Client: The target is an ABM domain-containing protein from Pseudomonadota.

Target sequence: MENSMTIKTGQHTFNFSLKVPADKVDEVEASIRDHADFMRDTHSCDDSKIHLVHYYVSRSAELNNMTNPDEGTTGNMLYFINEVYVVPEGIGQHMEAAQVWPGFGTFVNVLSDYGTAHVVDGEVIETM

Starting minibinder: SEELKRKLREALEKGISPSKVLPAAFNFILSPDKDDPELMEMLEEYLEKNGKENFIEVVKKKQ

Predicted structure:
Amino acid sequence: MENSMTIKTGQHTFNFSLKVPADKVDEVEASIRDHADFMRDTHSCDDSKIHLVHYYVSRSAELNNMTNPDEGTTGNMLYFINEVYVVPEGIGQHMEAAQVWPGFGTFVNVLSDYGTAHVVDGEVIETM
Amino acid sequence: SEELKRKLREALEKGISPSKVLPAAFNFILSPDKDDPELMEMLEEYLEKNGKENFIEVVKKKQ
């Protein structure tokens, strides 16, 4: 039986990147936290719920110049949302649970309004 | 996007695995093709045929 704490090549993913203007950060982070609560309620890193390998959300202020941080930031916040599933069926299971989660509409609007890239049912091609 | 229109038409005619219906719809609404009214009508018909009316409400309301 495979250990679910280790990401494996071929596993299925969701990945989202966001760019959020400063005056929308509080609103967007509230939706991100609500989504994280939904994940904790419906997913687990064992097989008792929808079976994840890893889930995390990270952020960083957008630099004016990627090669010189001393030039400051644009005022935008960048986010990366990452989910890795033990089996391919987890992708559909996640979506079935999400569509009845009351915060889903707000979260979809966040992804639509501020998303810069998305992966739905992607593939892990490298891991260590 | 003509390739996406062709694939969506094929899915409406054939049906796909029930477990893939919502992931496919989600991928579509996050892409630029959601702005094509013909494709949106086809997506809505597809979701109705598969009993996913709740997802349609999310897509249409934008809130």
């Amino acid at each position: 039986m495979e250990n679910s704490m280790t990401i494996k090549t071929g596993q299925h993913t969701f990945n989202f990147s966001l760019k959020v203007p400063a005056d929308k950060v509080d609103e967007v982070e509230a939706s991100i936290r609500d989504h994280a609560d939904f994940m904790r309620d419906t997913h687990s890193c064992d097989d008792s719920k929808i079976h994840l390998v890893h889930y995390y959300v990270s952020r960083s202020a957008e630099l004016n110049n990627m090669t010189n941080p001393d030039e400051g930031t644009t005022g935008n916040m960048l986010y990366f949302i990452n989910e890795v599933y033990v089996v391919p069926e987890g992708i559909g299971q996640h979506m079935e649970a999400a569509q009845v989660w009351p915060g889903f509409g707000t979260f979809v609007n966040v992804l639509s309004d501020y998303g810069t890239a998305h992966v739905v049912d992607g593939e892990v091609i490298e891991t260590m | 996007s003509e390739e996406l229109k062709r694939k969506l038409r094929e899915a409406l005619e054939k049906g796909i695995s029930p477990s893939k219906v919502l992931p496919a719809a989600f991928n579509f609404i996050l892409s630029p093709d959601k702005d094509d009214p013909e494709l949106m009508e086809m997506l809505e018909e597809y979701l109705e045929k598969n009993g996913k009316e709740n997802f349609i409400e999310v897509v249409k309301k934008k809130q």

Consultant: All structures and binding effects here are predictions, not experimental findings.

Client: With the starting design as the template, what does the step F55->V + Q63->H do?

Consultant: It ranks worse. In the template, F55 on helix 4 rests against target F104, while the terminal Q63 grazes target N109. The variant has no reliable pose. Losing aromatic packing may be responsible, but the two substitutions cannot be separated.

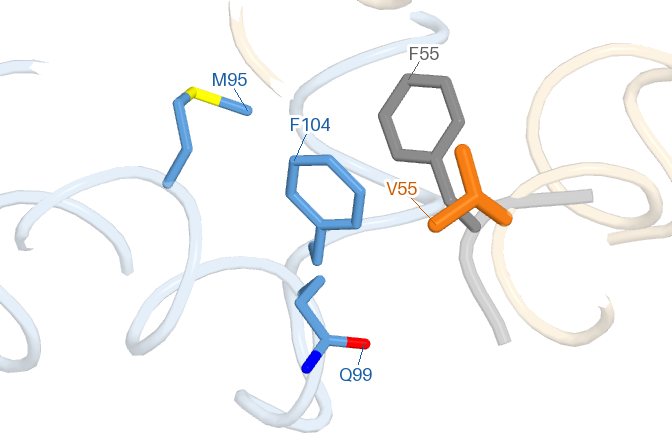
F55->V, with the old side chain gray, the new one orange, and target M95, Q99 and F104 blue. These views use one predicted model apiece and draw its polar contacts as dashes; the text follows the consensus of the predictions, so the two can differ.

Client: What about F55->M?

Consultant: The ranking is about level, so the template stays. Methionine still meets target F104, and binder F26 picks up target V108. A long hydrophobic side chain can apparently stand in for the ring.

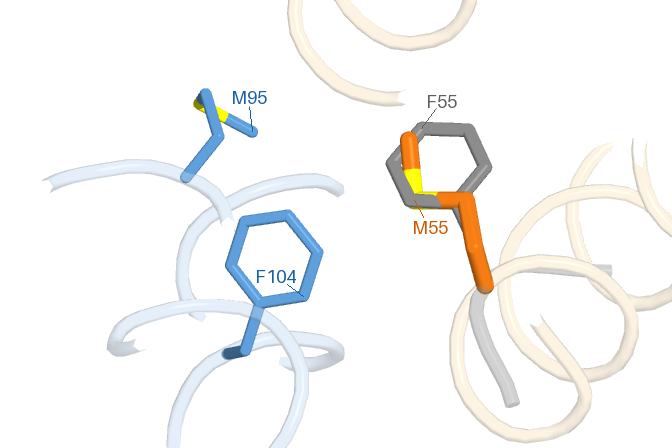
F55->M beside target M95 and F104.

Client: And L30->M, on helix 2?

Consultant: That ranks worse. L30 lies against target L111 and H118, and with methionine the binder cannot be placed confidently. Branched leucine may fit this patch better than a flexible chain does.

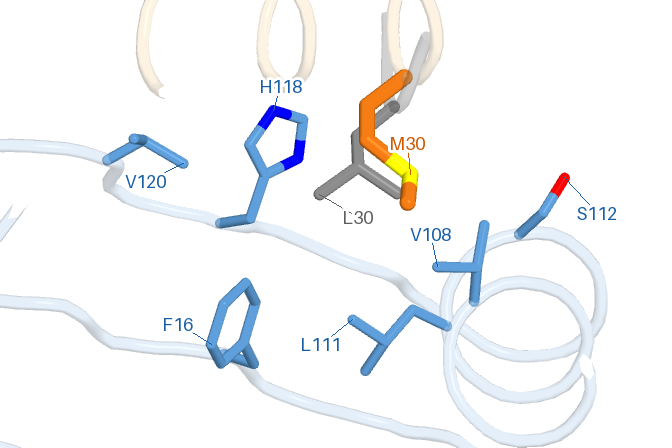
L30->M among target F16, V108, L111, S112, H118 and V120.

Client: How does N27->E + K62->H fare?

Consultant: Worse than the template. N27 on helix 2 hydrogen-bonds to target H118 and touches V120, while K62 on helix 4 leans on target N109. The new pose is uncertain. A negative charge beside nonpolar V120 could be costly, though this step isolates neither substitution.

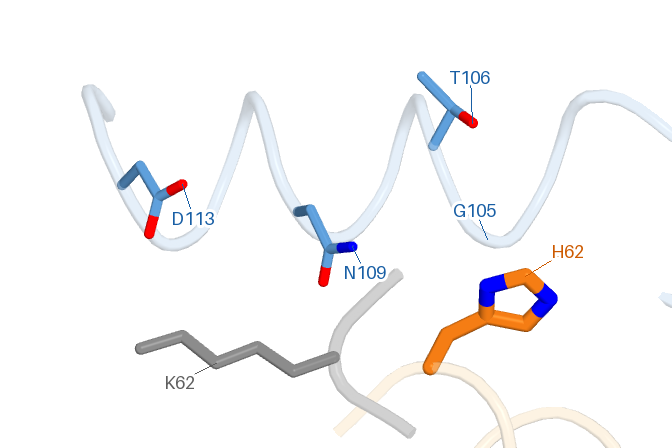
K62->H near target G105, T106, N109 and D113.

Client: What happens with N27->S + Q63->R?

Consultant: The rank hardly moves, and neither is kept. Serine retains the contact with target V120 but loses the hydrogen bond to H118. Arginine reaches target N109 and forms a salt bridge with D113. The gain and loss may cancel, or both may matter little.

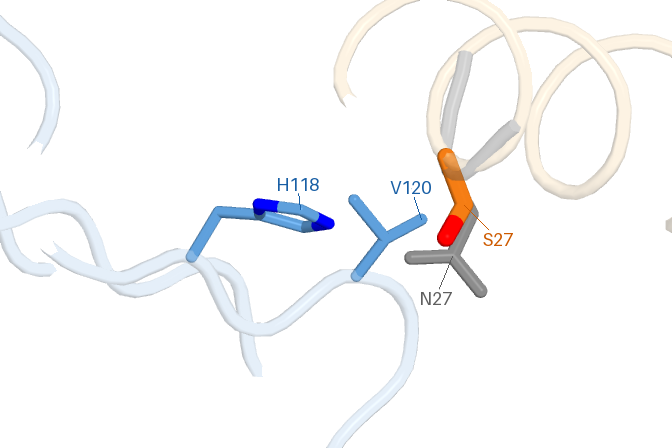
N27->S beside target H118 and V120.

Client: And K62->H alone?

Consultant: It ranks better and becomes the template. Where lysine only leaned on target N109, H62 makes a backbone hydrogen bond to it and sits against target G105. The compact ring may suit the space beside glycine. This also points to N27->E as the likely liability in the earlier pair.

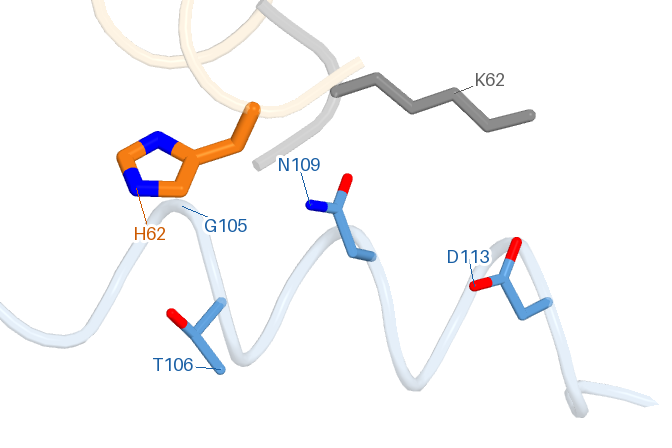
K62->H with target G105, T106, N109 and D113.

Client: What does L4->F + I16->L do?

Consultant: The pair ranks better, and both are carried forward. Neither original residue touches the target steadily. F4 on helix 1 now just brushes target H118, while L16, in a loop, still has no stable contact. Elsewhere, binder S19 gains target G92, and binder K52 and F55 gain target Q99. Binder L22, F26 and H62 lose target Q99, F104 and G105, respectively. The binder may be settling differently, but the contacts do not clearly explain the gain.

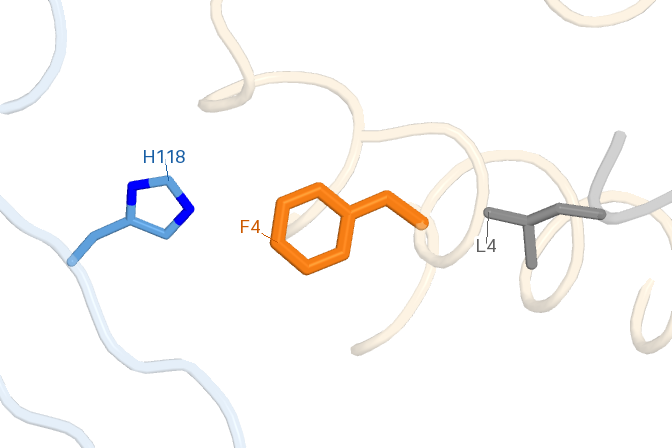
L4->F near target H118, with the old binder laid onto the new pose.

Client: How about K52->Q, in the loop before helix 4?

Consultant: This step ranks worse. Lysine forms a salt bridge with target E96 and lies along Q99, whereas neutral glutamine only skims Q99. Binder L22 and N54 gain contacts nearby, but these apparently cannot replace the charge pair.

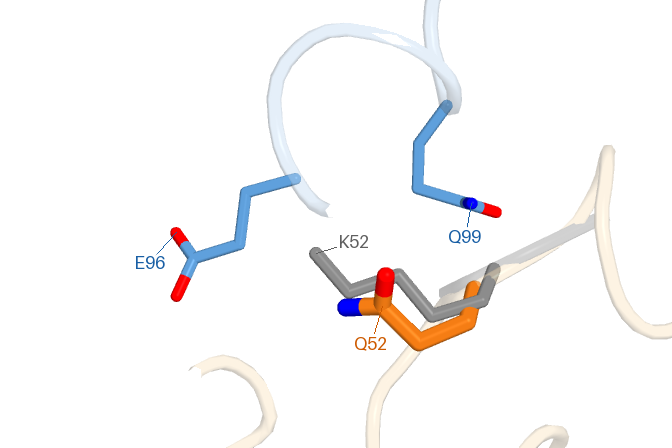
K52->Q beside target E96 and Q99.

Client: And L22->R + F26->L, both on helix 2?

Consultant: Together they rank far worse. L22 covers target M95 and E96, and F26 reaches a hydrophobic cluster of target F14, F16, M95, L111 and V120. No dependable pose emerges for the variant. Burying arginine's charge near M95 is a plausible cause, but either substitution could contribute.

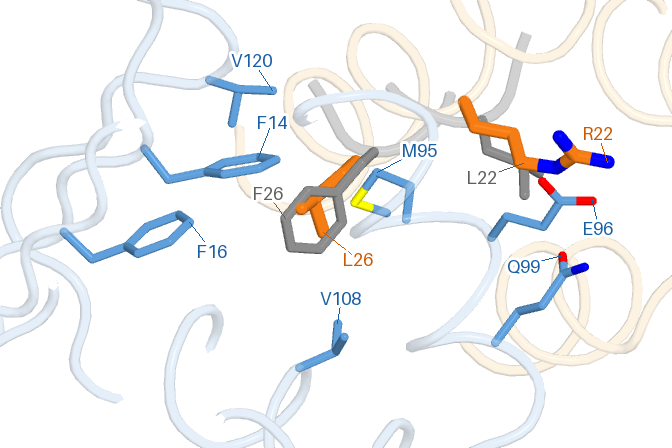
L22->R + F26->L among target F14, F16, M95, E96, Q99, V108 and V120.

Client: What comes of V58->A, on helix 4?

Consultant: The design ranks worse. Valine spans target F104 and V108, while alanine reaches only V108. Binder F26 picks up target F104 and binder N54 picks up target Q99, yet the smaller side chain probably leaves this nonpolar surface underfilled.

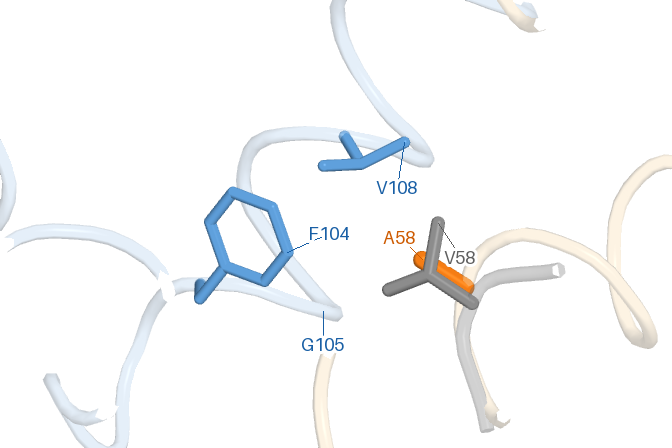
V58->A against target F104, G105 and V108.

Client: What about F26->L by itself?

Consultant: It ranks better and joins the template. Leucine keeps target M95 and V120, gives up F14, F16 and L111, and adds V108. Binder L30 gains target S112 and binder K61 gains target N109, although binder P23 loses target G92 and binder N27 loses its bond to target H118. The smaller hydrophobe may let the helices seat more comfortably. L22->R now looks like the main problem in the earlier pair.

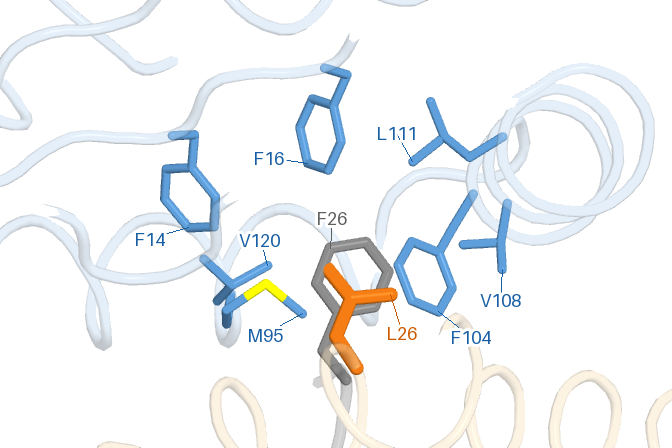
F26->L among target F14, F16, M95, F104, V108, L111 and V120.

Client: How does F55->S compare?

Consultant: It ranks far worse. In this template the ring contacts target M95, Q99 and F104. Serine keeps the backbone hydrogen bond to Q99 and adds another bond to it, but the packing disappears. Binder N27 also switches its hydrogen bond from target V120 to H118. A polar contact seems a poor exchange for hydrophobic burial here.

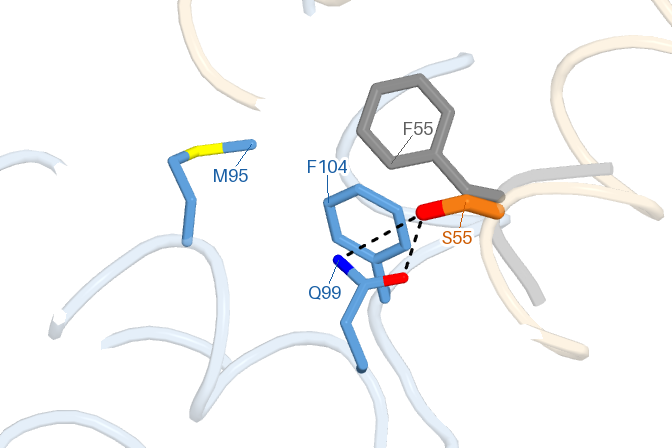
F55->S beside target M95, Q99 and F104.

Client: And L26->A?

Consultant: Alanine ranks far worse. It touches only target V120, losing leucine's contacts with M95 and V108. The position seems to prefer an intermediate size, with phenylalanine perhaps crowding the site and alanine leaving a cavity.

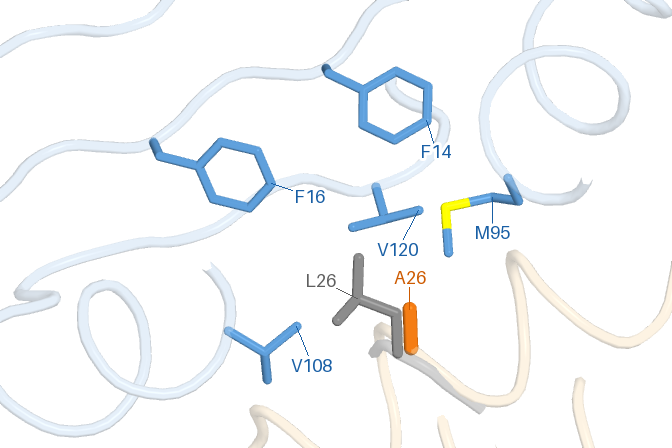
L26->A among target F14, F16, M95, V108 and V120.

Client: What does N27->Q + K61->L give?

Consultant: Essentially a tie, so the template stands. Glutamine still touches target V120 but lacks asparagine's hydrogen bond to its backbone. On helix 4, leucine loses lysine's contact with target N109, while binder H62 moves its hydrogen bond from target S112 to N109. These polar contacts appear adaptable.

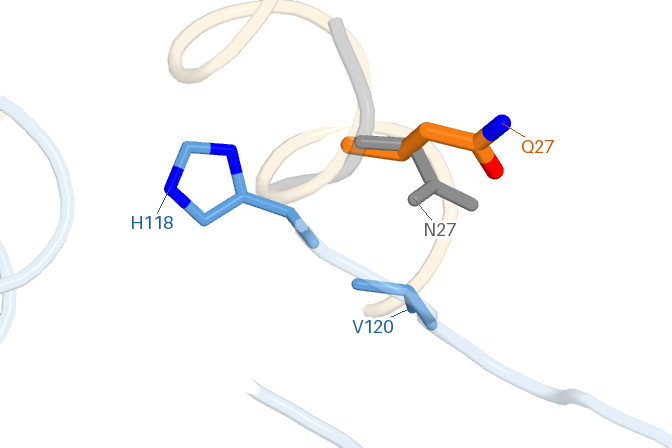
N27->Q beside target H118 and V120.

Client: How about F55->L?

Consultant: That substitution ranks far worse. Leucine still meets target Q99 and F104, but loses M95 and the backbone hydrogen bond to Q99. New contacts from binder H62 to target V108 and N109 do not compensate. Since methionine is tolerated on an earlier template, reach and shape probably matter as well as hydrophobicity.

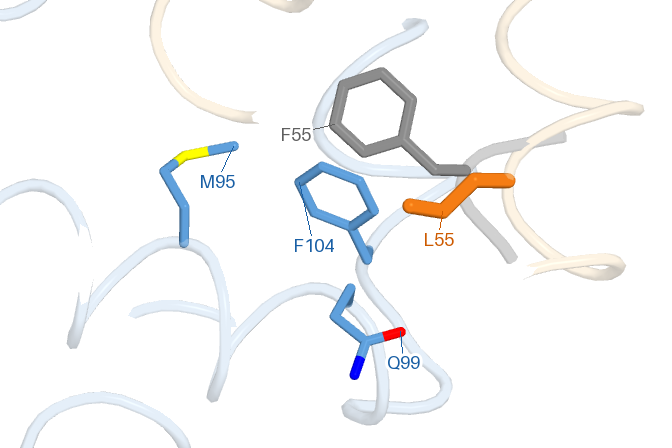
F55->L beside target M95, Q99 and F104.

Client: And P23->L, on helix 2?

Consultant: The ranking is far worse. Proline fits against target I91 and M95. Leucine keeps both and adds target F14 and V120, and binder V58 gains target G105, but binder N27 loses its bond to the target's V120 backbone. The extra bulk may displace the helix, or proline may set a useful local shape.

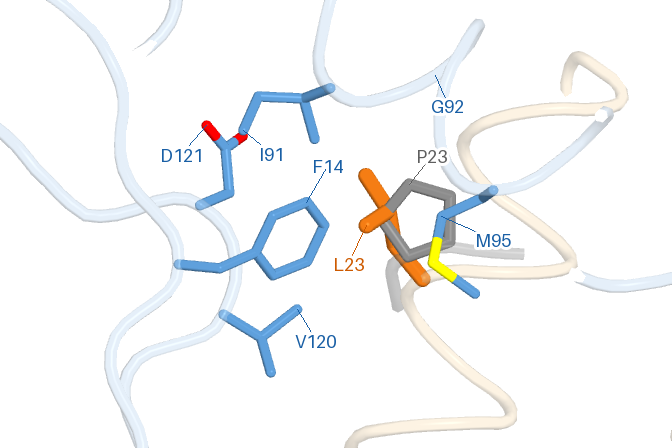
P23->L among target F14, I91, G92, M95, V120 and D121.

Client: Which design is best overall?

Consultant: The one carrying L4->F + I16->L + F26->L + K62->H. It ranks far better than the start, with a confidently predicted interface.

Final sequence: SEEFKRKLREALEKGLSPSKVLPAALNFILSPDKDDPELMEMLEEYLEKNGKENFIEVVKKHQ

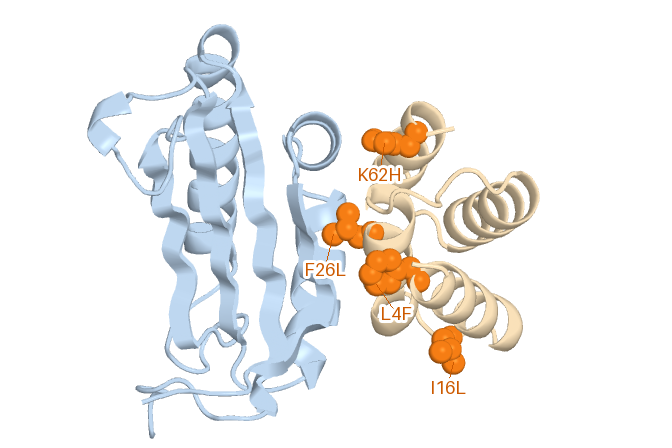
The final complex, with the target pale blue, the binder pale orange and the side chains that differ from the start as orange spheres.

Client: What does this target want from a binder?

Consultant: The predictions favor closely fitted nonpolar side chains on helices 2 and 4, covering target I91, M95, F104, V108, L111 and V120. On binder helix 2, that means proline at 23 and leucine at 22, 26 and 30. On helix 4, it means valine at 58 and phenylalanine at 55, with methionine a possible alternative at 55.

Around that core, they favor lysine at binder position 52 to pair with target E96, backbone hydrogen bonds to target Q99, and histidine at binder position 62 near target N109 and S112. Binder F4 and L16 help as a pair, for unclear reasons, and position 27 seems to accept neutral polar side chains.

In the binder, the predictions argue against alanine at 26 or 58, leucine or serine at 55, leucine at 23, methionine at 30 and losing the charge at 52. Arginine at 22, glutamate at 27 and valine at 55 also look best avoided, though each appears only alongside another substitution.